# Side-chain replacements in a nanobody against tRNA-specific adenosine deaminase

The target, tRNA-specific adenosine deaminase from Eubacteriales (possibly one domain of it): MTRDEEFMSAALELAQKAKEAGEVPVGAVVVYDNRIIASAYNRREGDRCAIAHAELLAIEQACAYRGGWRLFGCKLYVTLEPCVMCAGAAINARLDRVVFGAPDLRFGALGSLTDINSLGLNHKLKVTGGVLEEECRALLQEFFRERR

The starting nanobody: QVQLQESGGGTVQPGGSLKLSCSAAPELTLSRYVVGWFRQAPGQEREFVAGIEQDGGPTYYADSVKGRFTISRDNAMNAVYLQMNSVKAEDTAVYYCAAGFVAAFIRDEEYYIYWGQGTQVTVSS

Structure prediction before any mutation:
Amino acid sequence: MTRDEEFMSAALELAQKAKEAGEVPVGAVVVYDNRIIASAYNRREGDRCAIAHAELLAIEQACAYRGGWRLFGCKLYVTLEPCVMCAGAAINARLDRVVFGAPDLRFGALGSLTDINSLGLNHKLKVTGGVLEEECRALLQEFFRERR
Amino acid sequence: QVQLQESGGGTVQPGGSLKLSCSAAPELTLSRYVVGWFRQAPGQEREFVAGIEQDGGPTYYADSVKGRFTISRDNAMNAVYLQMNSVKAEDTAVYYCAAGFVAAFIRDEEYYIYWGQGTQVTVSS
């Protein structure tokens, strides 16, 4: 198992916790120096908060860990391609790299619907997709199938 | 679905010893996780007791148990233990094991994602 796959596997476990809590099953970890410094899963329903996405919660935790808002040297692993909101937060936090599992053809902002890196902002993210893609996709499909 | 299970609780006299075990379902390899022990006495908030980082990483203890309790791992048994020595009346509580990913916040229960159902420890004279 590669290093990226190890970290994505952790994010996938968090996604499973989201599913068990009745949330869209997205999980995220922030990694610094090959250590997980933040972990979160989607909590929009539980927190009654429209922006309580796994990515934002993990970024917030990582900022608390660092004692500041700049996450230089940090990587975000998330089971689903970030939307525009979360991709924008990643740029604003100065993350080095975003790694995602499943592409989000409808809302993904790192190569699917759009690519936020093409907007000429003052920071660019290194992006890797498709890490444990089948596992990440399957969990999402299972969640939505159960709700039809 | 039970993912962590505590065992070894019971009644012990002050000054005695007790060993708690935390075991995990086969799909959870505990060496990949930060593992913590927490306890809750009646009418009190749950508090951190001891923690151990992933694999062979460092151990951590609440001031109230330092020198008396020891946390350890047994990777072959997929288990984590809490050795409780020189127990006191104030150690009476339900003891929970928990697992998570974030070592930096090992004392904070909010960073743990798997929890056991708890085991009662009663210190009685």
């Amino acid at each position: 198992m590669t290093r990226d796959e190890e970290f994505m596997s952790a994010a996938l476990e968090l996604a499973q916790k989201a599913k068990e809590a009745g949330e869209v099953p997205v999980g995220a970890v922030v990694v610094y120096d090959n250590r997980i410094i933040a972990s979160a899963y989607n909590r929009r329903e539980g927190d009654r908060c429209a922006i309580a996405h796994a990515e934002l919660l993990a970024i917030e935790q990582a900022c608390a860990y660092r004692g500041g808002w700049r996450l230089f040297g940090c990587k975000l692993y998330v089971t689903l391609e970030p939307c525009v909101m979360c991709a924008g937060a990643a740029i604003n936090a100065r993350l080095d790299r975003v790694v995602f599992g499943a592409p989000d053809l409808r809302f993904g902002a790192l190569g699917s619907l759009t690519d936020i890196n093409s907007l000429g902002l003052n920071h660019k993210l290194k992006v890797t997709g498709g890490v444990l893609e089948e596992e990440c996709r399957a969990l999402l499909q299972e969640f939505f199938r159960e709700r039809r | 679905q039970v993912q962590l299970q505590e065992s070894g609780g019971g009644t012990v006299q002050p000054g005695g010893s007790l060993k708690l075990s935390c075991s995990a379902a086969p799909e959870l390899t505990l060496s990949r996780y930060v593992v913590g022990w927490f306890r809750q006495a009646p009418g009190q908030e749950r508090e951190f007791v001891a923690g151990i980082e992933q694999d062979g990483g460092p151990t951590y203890y609440a001031d109230s148990v330092k020198g008396r309790f020891t946390i350890s791992r047994d990777n072959a048994m997929n288990a984590v233990y809490l050795q409780m020595n020189s127990v006191k009346a104030e150690d009476t509580a339900v003891y929970y094991c928990a697992a998570g990913f974030v070592a930096a916040f090992i004392r904070d229960e909010e960073y743990y994602i798997y929890w056991g159902q708890g085991t009662q420890v009663t210190v009685s004279s």

The target site combines a helical face (Ala10, Glu13, Leu14, Lys17), a strand from Arg35 to Ser39, and another helical patch around Gln61 and Tyr65. The nanobody meets it mainly through its CDR3 loop. Numbering is sequential along each chain and follows no antibody scheme. All structures and outcomes here are computed predictions, with nothing measured in a laboratory.

## Glu53Asp

Glu53 in CDR2 only grazes target Arg35. What happens when Glu53Asp shortens it?

Predicted affinity increases, and this becomes the working design. Asp53 forms a salt bridge with target Arg35, probably because the shorter side chain places the same negative charge more suitably.

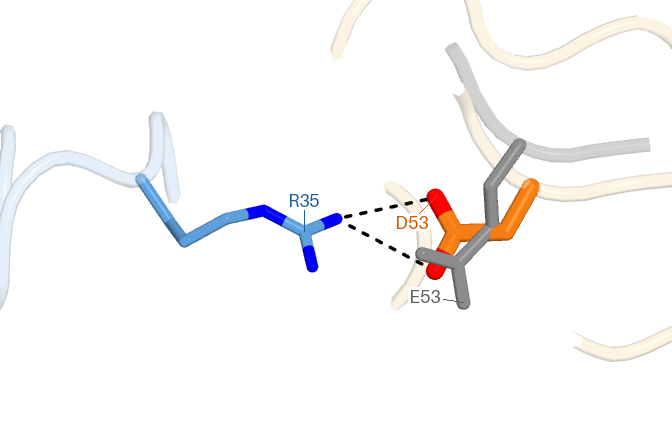
Glu53Asp beside target Arg35, with the old side chain in gray, the new one in orange and the target in blue. Dashes in these pictures mark polar contacts in a single prediction; some don't hold up in repeat predictions, and the text doesn't count them.

## Phe101His + Phe105Met + Ile113Lys

In CDR3, Phe101 rests on target Ala10, Glu13, Leu14 and Ile36, and Phe105 on target Ala64 and Tyr65. Ile113 lies against target Leu14 and Lys17, with a backbone hydrogen bond to the latter. How does replacing all three fare?

Computed binding goes down sharply, and the replacements are dropped. No reliable pose emerges, but putting polar or charged groups on both sides that meet target Leu14 plausibly spoils hydrophobic packing.

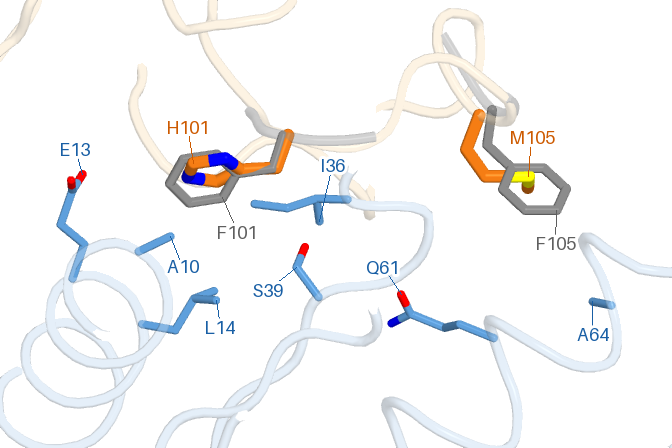
Phe101His and Phe105Met, laid onto the earlier pose, near target Leu14, Ile36, Gln61 and Ala64.

## Tyr33His

Tyr33 in CDR1 leans on target Glu13 and hydrogen-bonds to it. What does histidine do there?

The replacement is predicted to be neutral, so Tyr33 stays. His33 keeps the hydrogen bond, while the packing and binder Arg32's salt bridge to target Glu13 disappear. The smaller polar ring seems sufficient.

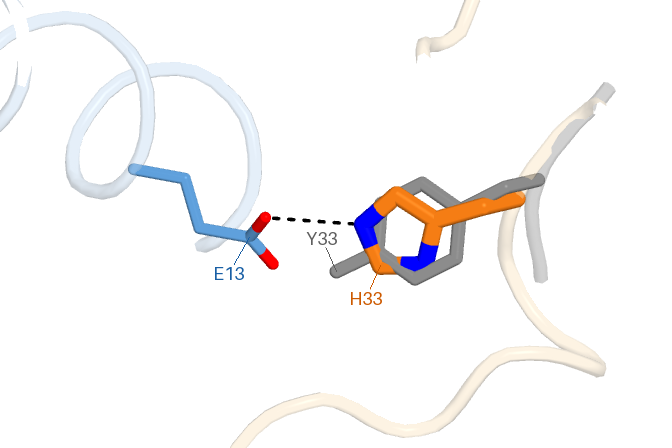
Tyr33His next to target Glu13.

## Phe101Val + Glu110Asp

Phe101 covers the patch around target Leu14 and Ile36, while CDR3's Glu110 brushes target Arg43. What follows when both shrink?

By the model, the variant is far less likely to bind, and it is set aside. Its placement is uncertain. Valine is hydrophobic but may be too small to span helix and strand, though Asp110 could also contribute.

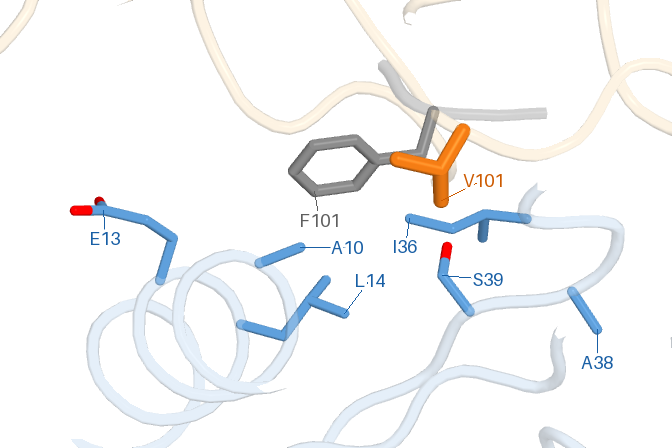
Phe101Val among target Ala10, Glu13, Leu14 and Ile36.

## Tyr33Lys + Gln54Asp

Tyr33 hydrogen-bonds to target Glu13, and CDR2's Gln54 scarcely reaches target Arg35. What comes of giving each a charge opposite to its partner's?

Predicted affinity is about the same, and the working design stands. Both new residues form salt bridges with those partners, while binder Arg32 switches from target Glu13 to Glu6. The cost of taking charges out of water may cancel the gain from pairing them.

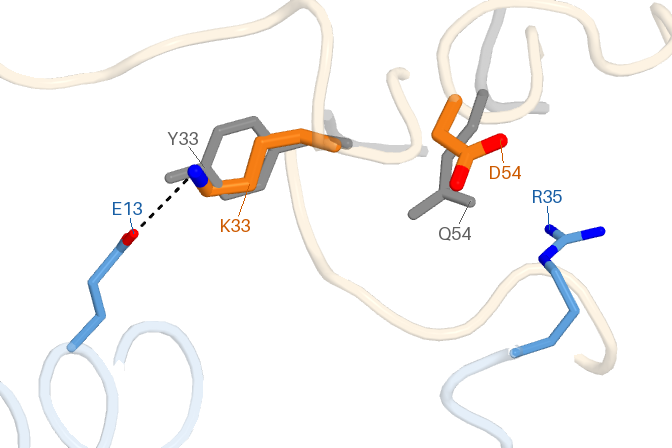
Tyr33Lys and Gln54Asp with target Glu13 and Arg35.

## Phe101Gln + Ala103Trp

Phe101 sits against target Leu14 and Ile36, and CDR3's Ala103 lightly touches target Arg35. What if one position loses a ring and the other gains one?

The pair is predicted to be strongly deleterious and is not kept. With no dependable structure, the cause is open: glutamine may suit the hydrophobic patch poorly, or tryptophan may crowd the strand.

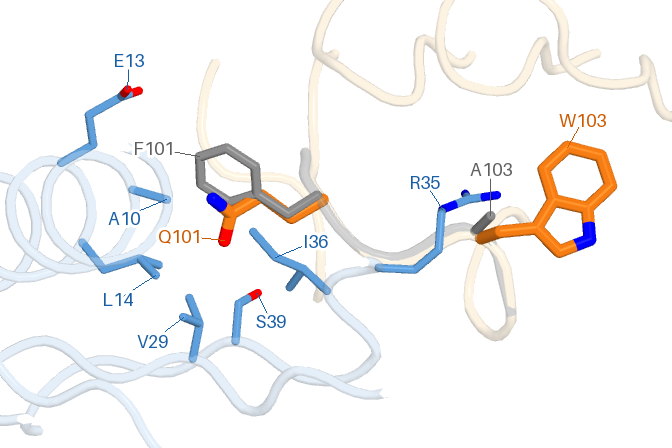
Phe101Gln and Ala103Trp, laid onto the earlier pose, near target Leu14, Arg35 and Ile36.

## Tyr33His + Gln54Ser + Tyr111Phe

Tyr33 bonds to target Glu13, Gln54 skims target Arg35, and CDR3's Tyr111 rests on target Gln61. How does trimming all three play out?

Computed binding holds level, and nothing is carried forward. Each new residue keeps its predecessor's partner, although binder Arg32 loses its salt bridge. Phe111 still lies against target Gln61, suggesting that this contact needs no hydroxyl.

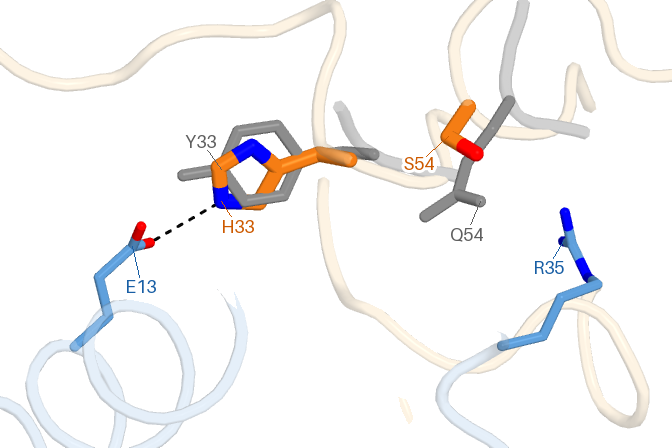
Tyr33His and Gln54Ser alongside target Glu13 and Arg35.

## Arg32Lys + Val102Asn

CDR1's Arg32 forms a salt bridge with target Glu13, and CDR3's Val102 nestles against target Ile37 and Ala38. How do lysine and asparagine compare?

The variant is predicted to bind more weakly and is discarded. Lys32 finds no steady partner, Asn102 hydrogen-bonds to target Gln61, and binder Phe105 leaves target Tyr65. The new bond apparently cannot repay the lost packing and salt bridge.

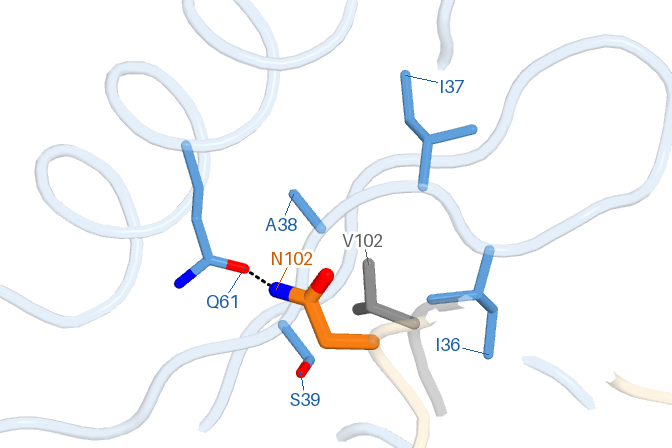
Val102Asn near target Ile37, Ala38 and Gln61.

## Tyr33Gly + Tyr114Ile

Tyr33 and CDR3's Tyr114 both hydrogen-bond to target Glu13, and Tyr114 also lies along target Lys17. What is the effect of replacing both tyrosines?

Predicted affinity decreases greatly, so both stay. The model cannot settle on a pose. Neither new side chain can donate a hydrogen bond, which may leave target Glu13 poorly satisfied.

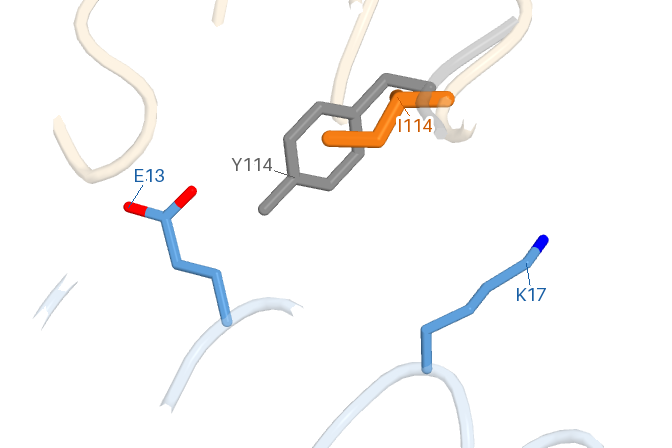
Tyr114Ile with target Glu13 and Lys17.

## Asp53Asn

Asp53 makes a salt bridge with target Arg35. Does swapping its acid for an amide matter?

Computed binding goes down, and Asp53 is retained. Asn53 has no lasting contact with the target. Since the two residues are nearly the same shape, charge is the likely difference.

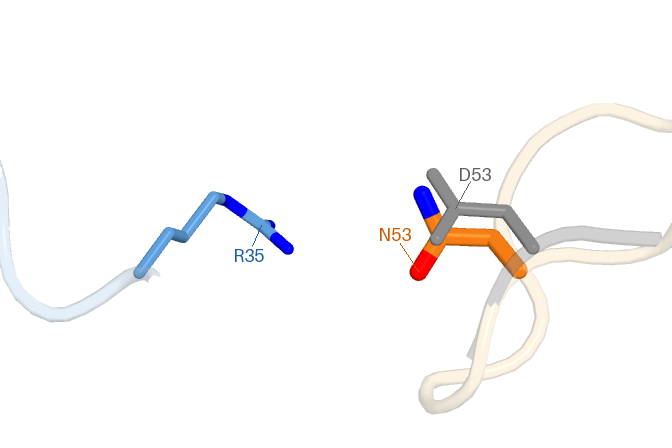
Asp53Asn beside target Arg35.

## Asp53Val + Val102Pro + Glu110Asp

Asp53 pairs with target Arg35, Val102 contacts target Ile37 and Ala38, and Glu110 just reaches target Arg43. Where does changing all three lead?

The step is predicted to be deleterious and is not adopted. The pose shifts, and the new residues make only glancing contacts. Binder Phe101 gains a backbone hydrogen bond to target Ser39, Ala103 meets target Ile37, and Phe105 moves from target Tyr65 to Gln61. These gains seem not to offset losing the salt bridge, Val102's packing and Ile113's backbone bond to target Lys17.

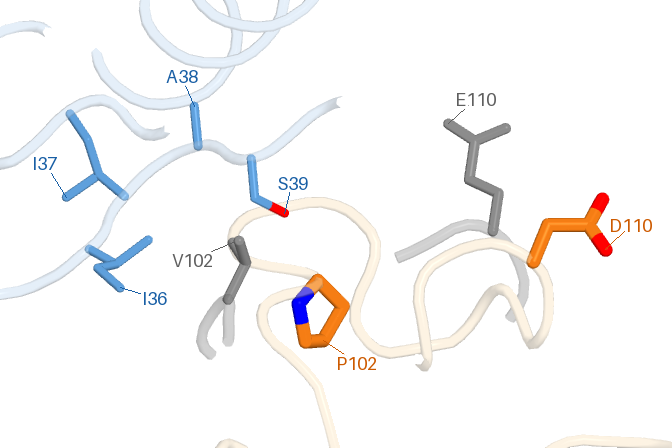
Val102Pro and Glu110Asp with target Ile36 through Ser39.

## Phe105Leu + Tyr114His

Phe105 lies on target Ala64 and Tyr65, while Tyr114 engages target Glu13 and Lys17. What do smaller side chains change?

By the model, binding is about as likely as before, and the working design is unchanged. Leu105 settles against target Gln61, His114 keeps only the bond to target Glu13, and binder Gln54 gains a hydrogen bond to target Arg35. Position 105 apparently need not be aromatic.

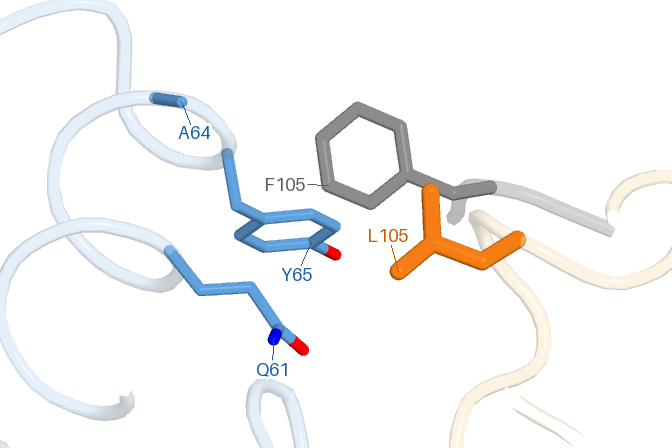
Phe105Leu near target Gln61, Ala64 and Tyr65.

## Gln54Ser + Ala104His + Tyr111Phe

Gln54 grazes target Arg35, CDR3's Ala104 touches target Tyr65, and Tyr111 leans on target Gln61. How does this combination fare?

It is predicted to bind more tightly, and all three replacements enter the working design. Ser54 has no steady contact, His104 and Phe111 keep their predecessors' partners, and binder Phe105 comes off target Tyr65. Ser54 and Phe111 appeared in an earlier neutral step, which points to His104 without isolating it. Its ring may offer the target tyrosine more surface than a methyl group does.

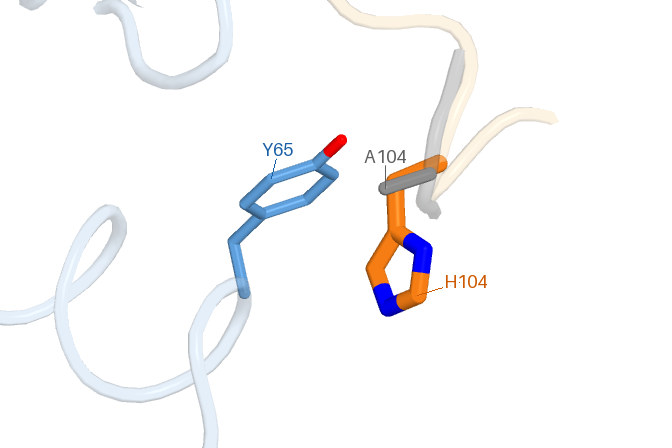
Ala104His beside target Tyr65.

## Arg32Met + His104Leu

Arg32 pairs with target Glu13, and His104 rests against target Tyr65. What if both become nonpolar?

Computed binding goes down steeply, and neither replacement is kept. There is no trustworthy pose to inspect. Losing the positive charge, the flat ring or both could be responsible.

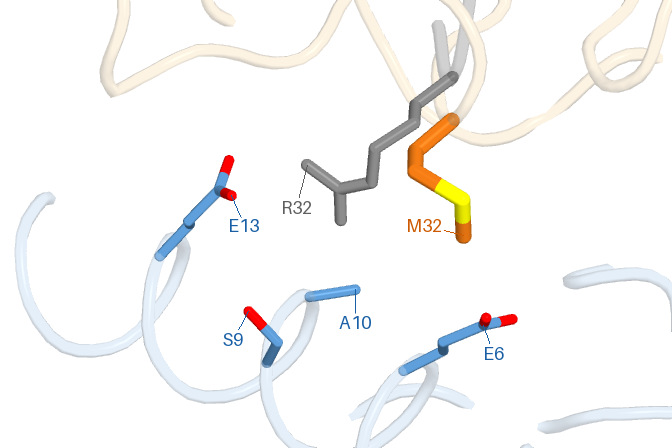
Arg32Met near target Glu6, Ser9, Ala10 and Glu13.

## Tyr33Arg + Ser54Tyr

Tyr33 hydrogen-bonds to target Glu13, while Ser54 has no regular partner. What do arginine and tyrosine bring?

Predicted affinity decreases, leaving the working design as it is. Arg33 forms a salt bridge with target Glu13 and Tyr54 lies against target Arg35, so the contacts do not explain the decline.

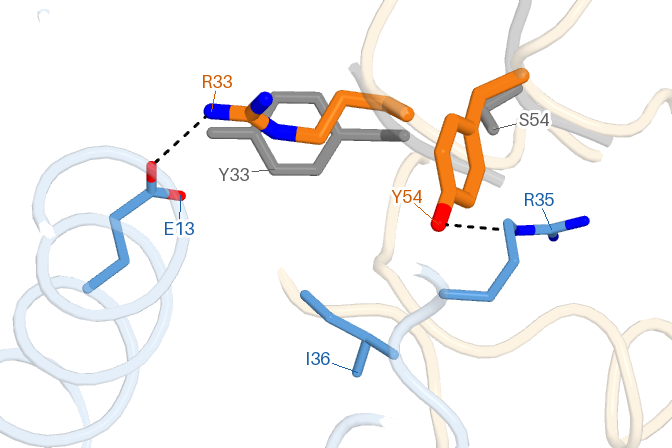
Tyr33Arg and Ser54Tyr with target Glu13, Arg35 and Ile36.

## Val102Ile + Ile113Asp

Val102 sits on target Ile37 and Ala38, and Ile113 on target Leu14 and Lys17. What results from enlarging the first and making the second acidic?

The variant is predicted to bind much more weakly and is dropped. Its pose is unresolved. A carboxylate beside target Leu14 may be costly even with a lysine nearby, although crowding by Ile102 cannot be excluded.

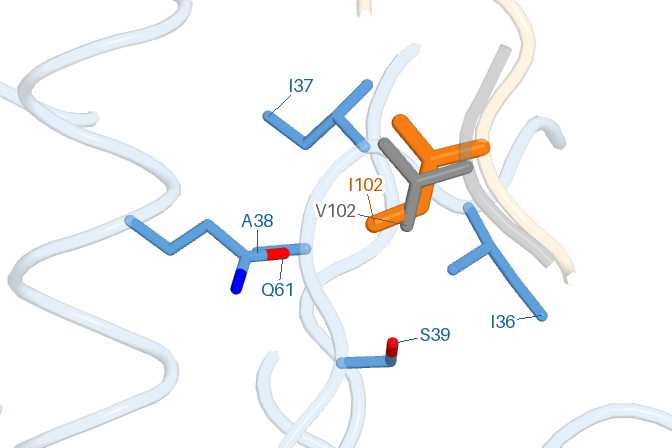
Val102Ile near target Ile37, Ala38 and Gln61.

## Phe101Asn + Phe105Tyr

Phe101 contacts target Ala10, Glu13, Leu14, Ile36 and Ser39, whereas Phe105 now only brushes target Gln61 and Ala64. How do more polar residues perform?

The model makes binding far less likely, and both phenylalanines remain. No clear pose is found. Every step that removes Phe101 fares this way, suggesting that its ring is an anchor, although it is never replaced alone.

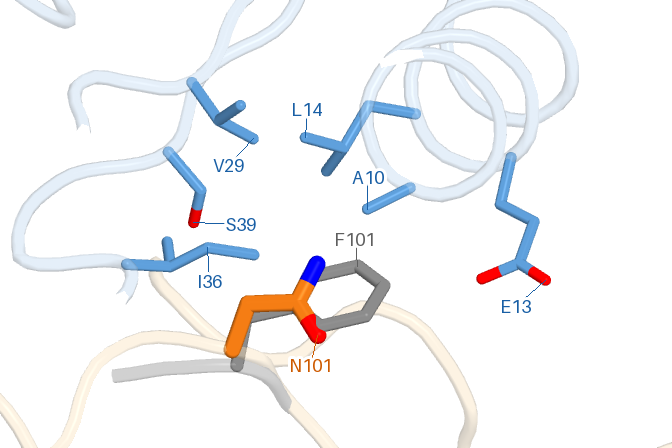
Phe101Asn among target Ala10, Glu13, Leu14 and Ile36.

## Tyr33His + Phe105Gly

Tyr33 leans on and bonds to target Glu13, while Phe105 skims target Gln61 and Ala64. What happens with histidine at the first position and no side chain at the second?

Computed binding goes up greatly, and both replacements are kept. His33 preserves the hydrogen bond, and Gly105 makes no steady contact. Binder His104 now presses against target Ile37 and hydrogen-bonds to its backbone. Tyr33His alone is neutral in an earlier design, so a plausible reading is that glycine gives His104 the room or flexibility to reach the strand.

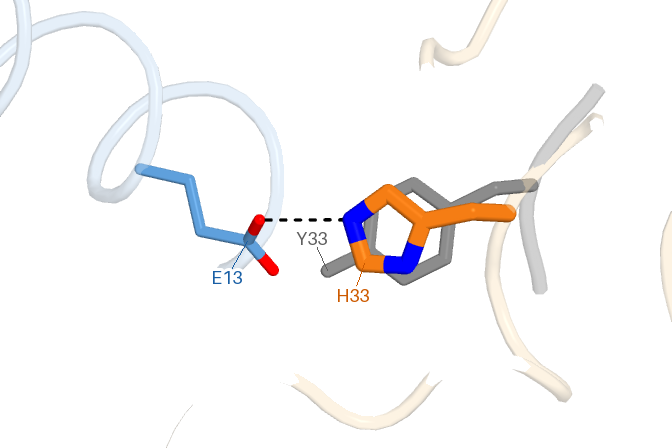
Tyr33His facing target Glu13.

## The resulting nanobody

The best design overall: QVQLQESGGGTVQPGGSLKLSCSAAPELTLSRHVVGWFRQAPGQEREFVAGIDSDGGPTYYADSVKGRFTISRDNAMNAVYLQMNSVKAEDTAVYYCAAGFVAHGIRDEEFYIYWGQGTQVTVSS

It carries Tyr33His + Glu53Asp + Gln54Ser + Ala104His + Phe105Gly + Tyr111Phe. Its interface is modelled with confidence, and it is predicted to bind far more tightly than the starting nanobody.

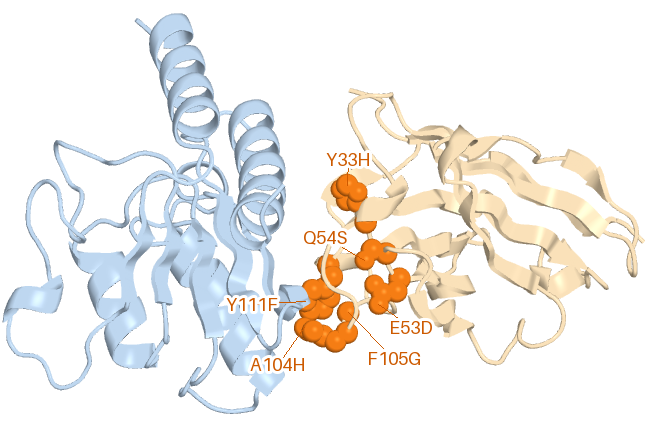
The whole final complex, with the target in pale blue, the binder in pale orange and the side chains that differ from the start as orange spheres.

## What does this target want from a binder?

The predictions favor a hydrophobic CDR3 core: Phe101 across target Ala10, Leu14 and Ile36, Val102 on target Ile37 and Ala38, and Ile113 on target Leu14. They also favor His104, which contacts target Ile37 and Tyr65, with glycine beside it at 105. Either phenylalanine or tyrosine at 111 can cover target Gln61.

Around that core, they favor aspartate at 53 for target Arg35, the preference best supported by single replacements. Target Glu13 is served by hydrogen-bonding rings, tyrosine or histidine, at binder positions 33 and 114.

The predictions argue against shrinking Phe101, making the core polar, neutralizing Asp53 or removing both ring donors to target Glu13, though most of this evidence comes from combined replacements. Extra salt bridges do not reliably raise predicted affinity, whereas removing a side chain that contributes little may let its neighbor fit better.